# A nanobody against a RelE family toxin, mutation by mutation

Our starting design was a nanobody that sat with its CDR loops and part of its framework against the strands and neighbouring loops of its target, a type II toxin-antitoxin system RelE family toxin from Nisaea sp. Every structure and binding verdict here came from computer modelling, and none from measurement.

The toxin: MKEVRFTEAAHKQLRSLSEASRITVKIQRYAETGEGNVVALRGSPGFRIRIGNYRAIFTETGTEILVHAVGRRRKIYD

The starting nanobody: EVQLVESGGGLVQAGGSLRLSCVASGIDVEDSYLAWYRQPPGNERDWVATIFGDETSYADSVKGRFTVSRDNAKNTLYLQMNSLEPEDTATYYCWDVFDDIWGQGTLVTVSS

A model of the two together, with the target as the first chain:
């Protein structure tokens, strides 16, 4: 099983979000099963996972997932 | 509406420097996962640099020469390009990765 780790920036963002536990669980589920709404980022070594209105950016090796960023998708303003 | 507008491109001699700007609206650059990409003439877009919080990363081809940064008060992303080479010639785009929004691009031409 791949270990999930967070950068300091990702951890800081995650702690500010009310959905932090749900986001963490979804990323851990991807690490365990490969299940998730994940796309590779064009031309860079990272991936983006969609978790409701949230996105997380991570890199993946054979043994670990490192989450670089967590954030909410912005809505169009009226 | 999220919108990104790049500027600062132009013609520069090899060894020269340029600073590109990407002005954002509809998002806060402070809380956004933002990247610079470039598209050389007749080629696909290539990743250049990424910034989120205090973390930055760079493609190997630009490490030590390019620096990504932001000014939160101006809601602007920057790319400082030093020691430019002809191979850096491309249209440069900023990308809001969370919202999947691209700017229109700014052309950089590096002559020998």
């Amino acid at each position: 099983m791949k270990e999930v780790r967070f950068t300091e920036a990702a951890h800081k963002q995650l702690r500010s979000l009310s959905e932090a536990s749900r986001i963490t669980v979804k990323i851990q589920r991807y690490a365990e099963t490969g299940e998730g709404n994940v796309v590779a980022l064009r031309g860079s070594p990272g991936f983006r996972i969609r978790i409701g209105n949230y996105r997380a950016i991570f890199t993946e090796t054979g043994t670990e997932i490192l989450v670089h960023a967590v954030g909410r998708r912005r809505k169009i303003y009226d | 509406e999220v919108q990104l507008v790049e500027s600062g491109g132009g013609l520069v001699q090899a060894g020269g420097s340029l600073r590109l700007s990407c002005v954002a609206s509809g998002i806060d650059v402070e809380d956004s996962y933002l990247a610079w990409y470039r598209q050389p003439p007749g080629n696909e877009r290539d990743w250049v640099a990424t910034i989120f919080g205090d973390e930055t990363s760079y493609a190997d081809s630009v490490k030590g020469r390019f620096t990504v940064s932001r000014d939160n008060a101006k809601n602007t992303l920057y790319l400082q390009m030093n020691s430019l080479e002809p191979e850096d010639t491309a249209t440069y785009y900023c990308w809001d990765v969370f919202d999947d929004i691209w700017g229109q691009g700014t052309l950089v031409t590096v002559s020998s």

We numbered each chain sequentially, without an antibody scheme. In the nanobody's CDR3, F98 lay across the toxin's strands, flanked by V97 and D99, which hydrogen-bonded to toxin R48 and R74 respectively. Y33 in CDR1 and F52 in CDR2 met toxin A69, while framework residues Y37 and W47 covered the toxin loop from R42 to P45.

A script chose the mutations, all in the nanobody. Each candidate was built on and compared with the best design so far, the reference.

## D28H+F98E+D99W

D28 had no steady contact. F98 rested on toxin R55, I57, A69, V70 and G71, and D99 bonded to the backbone of toxin R74.

The predicted effect was strongly negative, and no reliable pose emerged. Putting a charge on that largely nonpolar patch may have hurt, but the mutations could not be separated.

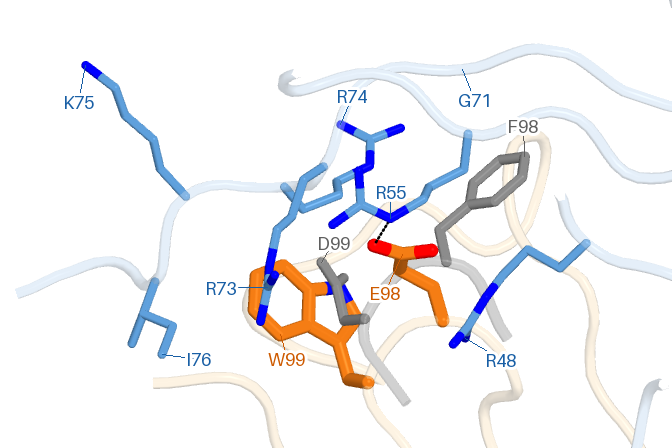
F98E and D99W near toxin R55, G71 and R74, with old side chains gray, new ones orange and toxin residues blue. These views use one predicted model apiece and draw its polar contacts as dashes; the text counts only contacts that most of the models share.

## G26P+F98I+D99Q

The same CDR3 positions changed, together with G26, which only grazed toxin R74 and Y77.

This candidate was predicted to bind much more tightly and became the reference. P26 still just brushed R74, and I98 covered toxin R55, I57 and G71. Q99 hydrogen-bonded to the toxin backbone at R72 and R74 and, through its own backbone, to R73. That wider network plausibly helped, though the credit belonged to the set.

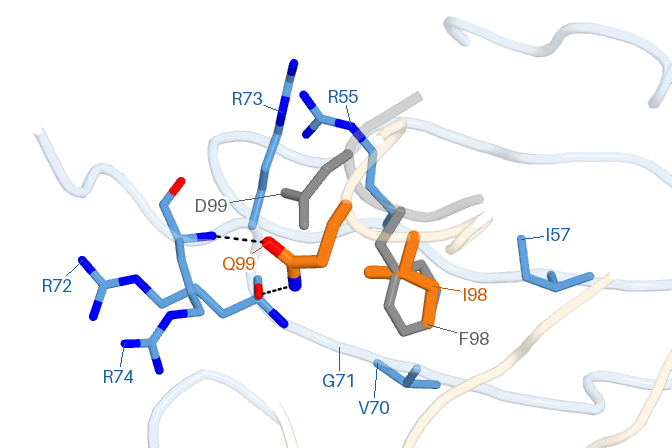
F98I and D99Q beside toxin R55, I57 and V70 to R74.

## F52S

In CDR2, the ring of F52 leaned on toxin A9, Q13, H68 and A69.

The predicted effect was positive, and we carried S52 forward. Serine hydrogen-bonded to the backbone of H68, nanobody Y33 gained contact with that histidine, and nanobody D31 bonded to Q13. A small polar side chain probably let the neighbouring loops settle closer.

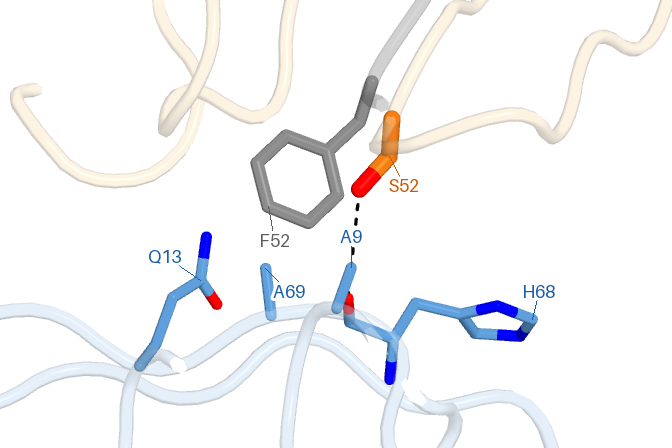
F52S with toxin A9, Q13, H68 and A69.

## I27L+Y33N+I98L

I27 skimmed toxin R74, and Y33 lay against toxin I57, H68 and A69. I98 now spanned the whole patch once covered by F98.

Binding was predicted to be far weaker, with no trustworthy pose. Losing the aromatic ring was a likely cause, although leucine's different branching at 98 could also have mattered.

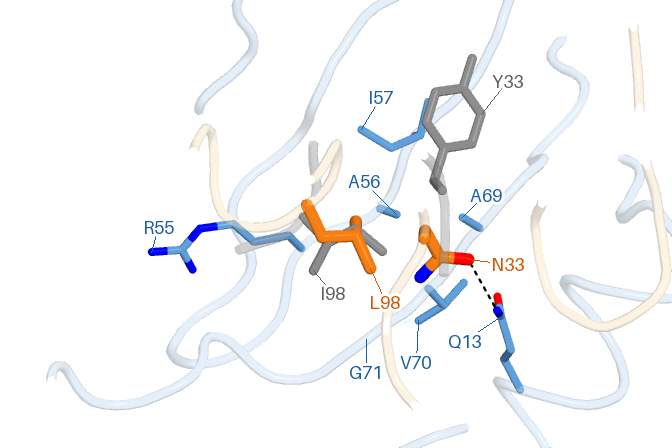
I98L and Y33N near toxin R55, I57 and A69 to G71.

## W95Q

W95, at the base of CDR3, rested against toxin L41.

The candidate was predicted to bind more weakly. Glutamine found no lasting partner, and nanobody Q99 lost its bond to toxin R73. A smaller, polar side chain presumably could not cover the leucine as the indole had.

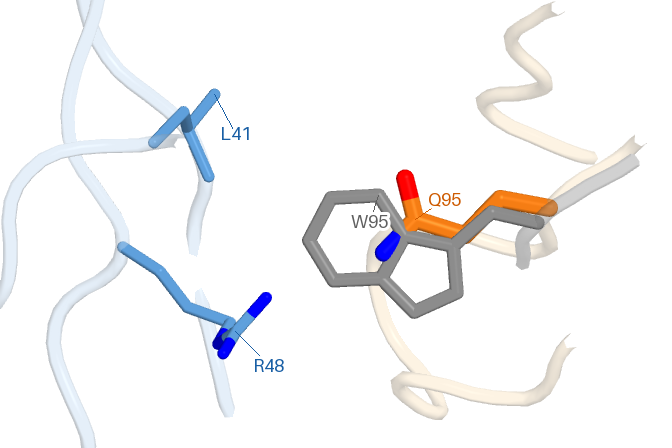
W95Q with toxin L41 and R48.

## I27K+Y33V+I98D

Here we returned to I27, at the fringe by toxin R74, and to Y33 and I98, which shared toxin I57 and A69.

The predicted effect was heavily negative, and the model could not place the nanobody with confidence. Valine offered less surface than tyrosine and aspartate is costly to bury, so either might have contributed.

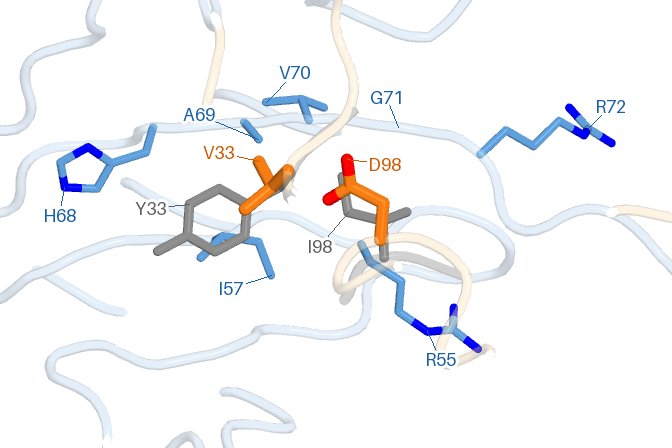
I98D and Y33V, overlaid on the earlier design's pose, near toxin R55, I57 and H68 to R72.

## Q99D

Q99 was hydrogen-bonded along toxin R72, R73 and R74, and this mutation restored the original aspartate.

On its own, it had a negative predicted effect. D99 kept bonds to R73 and R74 but lost the one to R72. Despite all those arginines, glutamine's longer reach and its ability to donate hydrogen bonds seemed more useful than a negative charge.

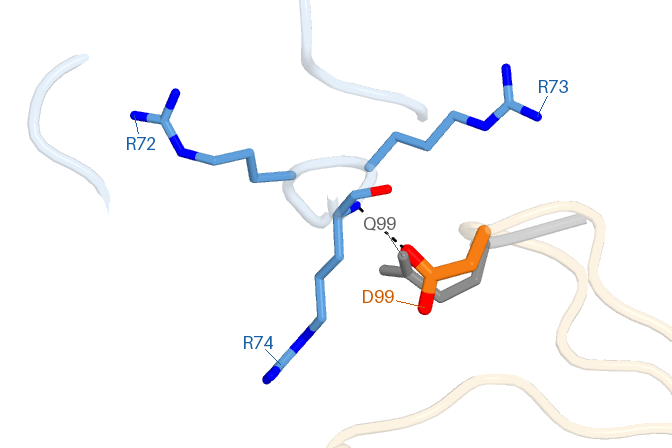
Q99D beside toxin R72, R73 and R74.

## V97G+I98F+Q99D

V97 touched toxin L41 and I57 and bonded through its backbone to R48. Next to it, I98 covered the strands and Q99 held the toxin's R72 to R74 stretch.

Together, the mutations were predicted to make binding much weaker. F98 covered the same patch and D99 formed a salt bridge with R73, but G97 hardly reached the toxin, and the hydrogen bonds from 97 and 99 disappeared. Glycine may have loosened the loop, adding to the cost of Q99D.

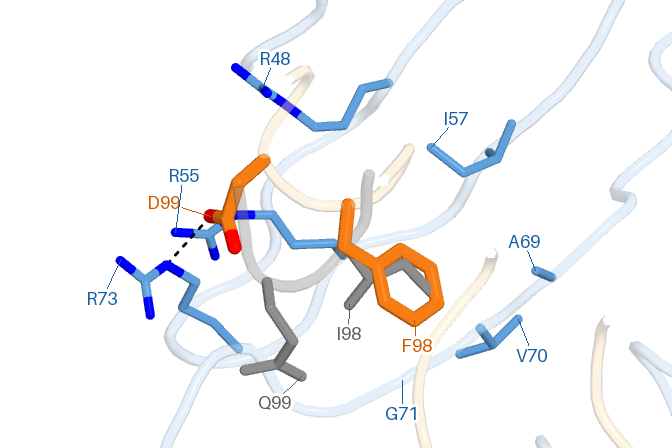
I98F and Q99D among toxin R48, R55, I57, A69 to G71 and R73.

## P26K

P26 in CDR1 made only glancing contact with toxin R74.

The predicted effect was neutral, so proline stayed. K26 bonded to R74 through its backbone, while a salt bridge between nanobody E44 and toxin R42 vanished. This peripheral position appeared to ask little of its side chain.

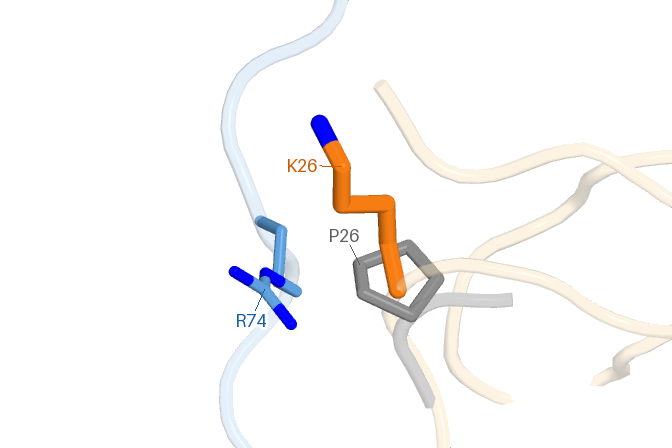
P26K next to toxin R74.

## D100Y

In the reference, D100 of CDR3 formed a salt bridge with toxin R48.

With tyrosine there, the nanobody was predicted to bind far more weakly. The ring lay against R48 but could not pair with its charge, and nanobody W95 and V97 both lost toxin L41. The salt bridge had probably helped to seat the surrounding loop.

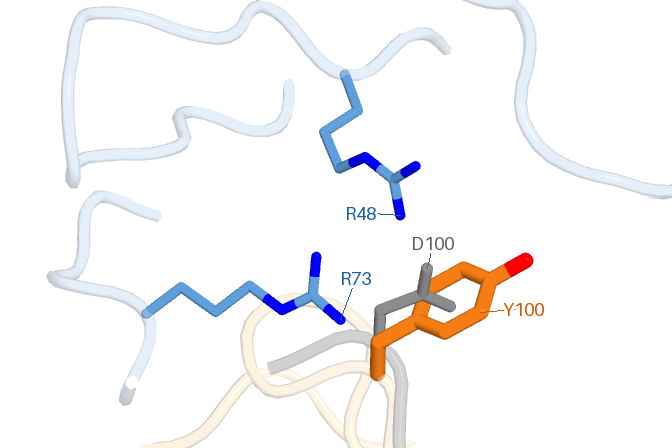
D100Y with toxin R48 and R73.

## I98S

This time I98, lying over toxin R55, I57 and A69 to G71, changed alone.

The predicted effect was sharply negative, leaving no dependable pose. Serine was presumably too small and polar for the patch, which marked this position as a likely hydrophobic anchor.

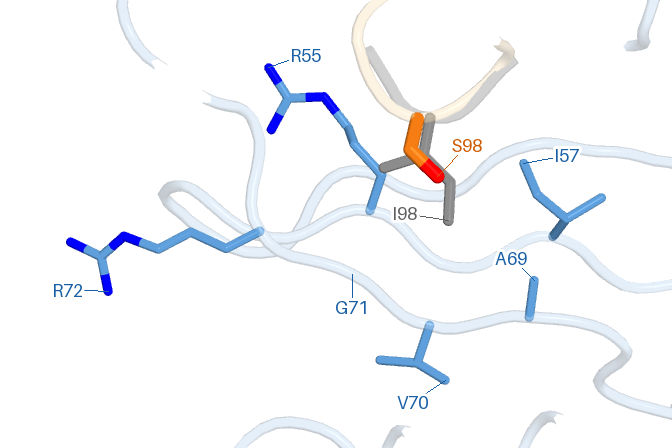
I98S, overlaid on the earlier design's pose, near toxin R55, I57 and A69 to R72.

## I98W+Q99E+D100I

These mutations replaced the packing of I98 on the strands, the bonds from Q99 to toxin R72 through R74, and the charge pair between D100 and toxin R48.

Much weaker binding was predicted, and no convincing pose was found. Added bulk, a missing hydrogen-bond donor and a lost salt bridge were all possible reasons.

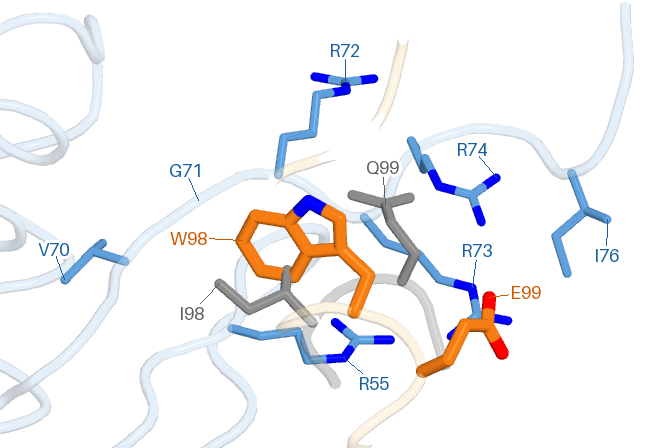
I98W and Q99E near toxin R55 and V70 to R74.

## Y33F

Y33 sat on toxin I57, H68 and A69, and this mutation removed only its hydroxyl.

Even so, the candidate was predicted to bind more weakly. F33 touched the same residues, though nanobody W95 slipped off toxin L41. The contacts did not clearly explain the hydroxyl's value.

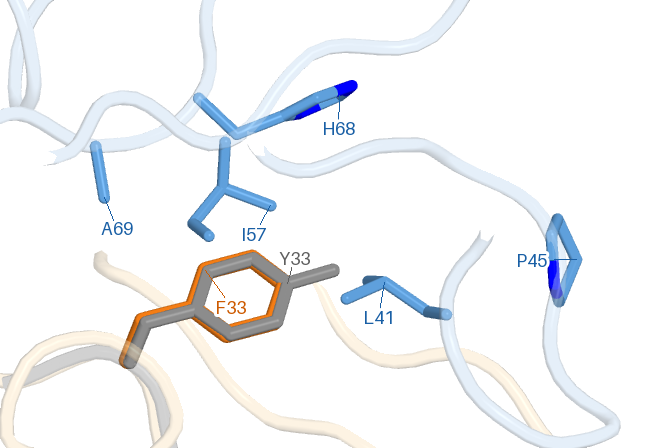
Y33F with toxin L41, P45, I57, H68 and A69.

## Y33H

The same tyrosine, over toxin I57, H68 and A69, became histidine.

Here the predicted effect was large and negative. H33 kept I57 and A69 but no longer reached toxin H68, suggesting that a smaller, more polar ring filled the site poorly.

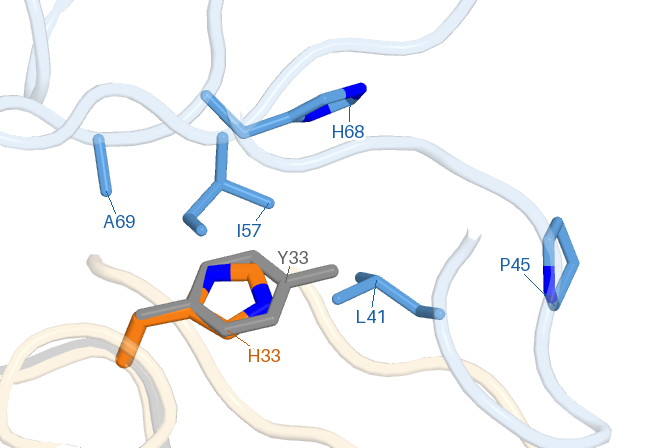
Y33H with toxin L41, P45, I57, H68 and A69.

## P26G+Y33F+I98F

P26 brushed toxin R74, while Y33 and I98 lay together on the strands around toxin I57 and A69.

This combination was predicted to bind far more weakly. The pose shifted: G26 had no steady contact, F33 lost toxin H68, and F98 kept only toxin R55 and G71. The two phenylalanines may have fitted badly together, but no single mutation could be blamed.

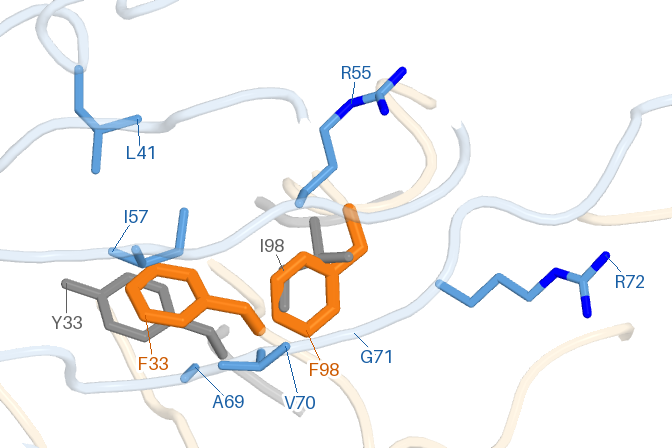
I98F and Y33F near toxin L41, R55, I57 and A69 to R72.

## V97A

V97 contacted toxin L41 and I57, with its backbone bonded to toxin R48.

The predicted effect was positive, making this the new reference. Alanine gave up L41 but kept I57 and the backbone bond, while nanobody D100 gained packing against R48 and P26 against toxin R74. A methyl group perhaps let the loop sit closer without the floppiness of glycine.

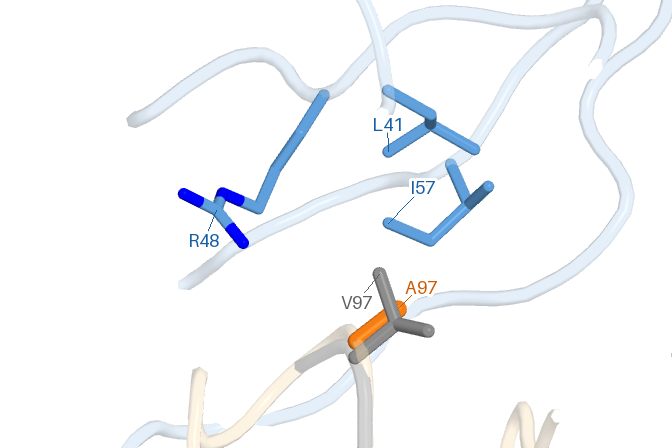
V97A with toxin L41, R48 and I57.

## Y33G

Y33 now reached toxin L41 as well as I57, H68 and A69.

Without that side chain, the nanobody was predicted to bind much more weakly. G33 scarcely met A69, and a new salt bridge from nanobody E30 to toxin K12 apparently could not make up for the lost packing.

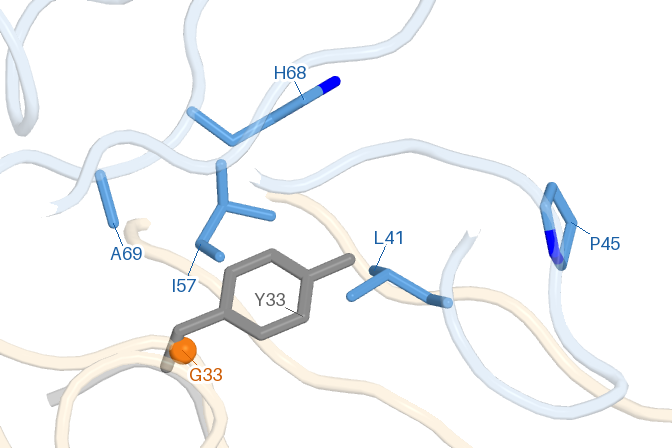
Y33G with toxin L41, P45, I57, H68 and A69.

## The design and its target

The best design carried G26P+F52S+V97A+F98I+D99Q. It had a confidently modelled interface and was predicted to bind far more tightly than the start.

Its sequence: EVQLVESGGGLVQAGGSLRLSCVASPIDVEDSYLAWYRQPPGNERDWVATISGDETSYADSVKGRFTVSRDNAKNTLYLQMNSLEPEDTATYYCWDAIQDIWGQGTLVTVSS

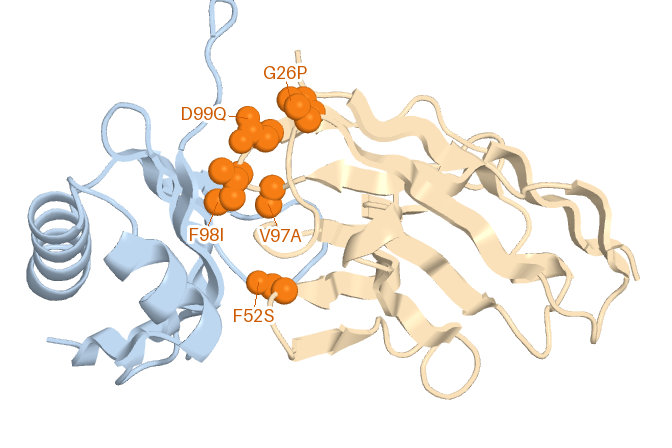
The whole final complex, with the toxin pale blue, the nanobody pale orange and side chains differing from the start as orange spheres.

So what did this toxin want? On its strands, around I57 and A69 to G71, the predictions favored a hydrophobic side chain at nanobody position 98, isoleucine in the best design, and tyrosine at 33. They also favored tryptophan at 95 against toxin L41, glutamine at 99 along the toxin's R72 to R74 backbone, and aspartate at 100 opposite toxin R48. Smaller residues suited the flanks, with serine at 52 and alanine at 97, whereas 26 accepted proline or lysine. Framework Y37 and W47 covered the toxin's R42 to P45 loop but were never varied.

The predictions argued against shrinking Y33, putting a small polar residue at 95 or 98, giving up the salt bridge at 100, or trading glutamine for aspartate at 99 merely because arginines were nearby.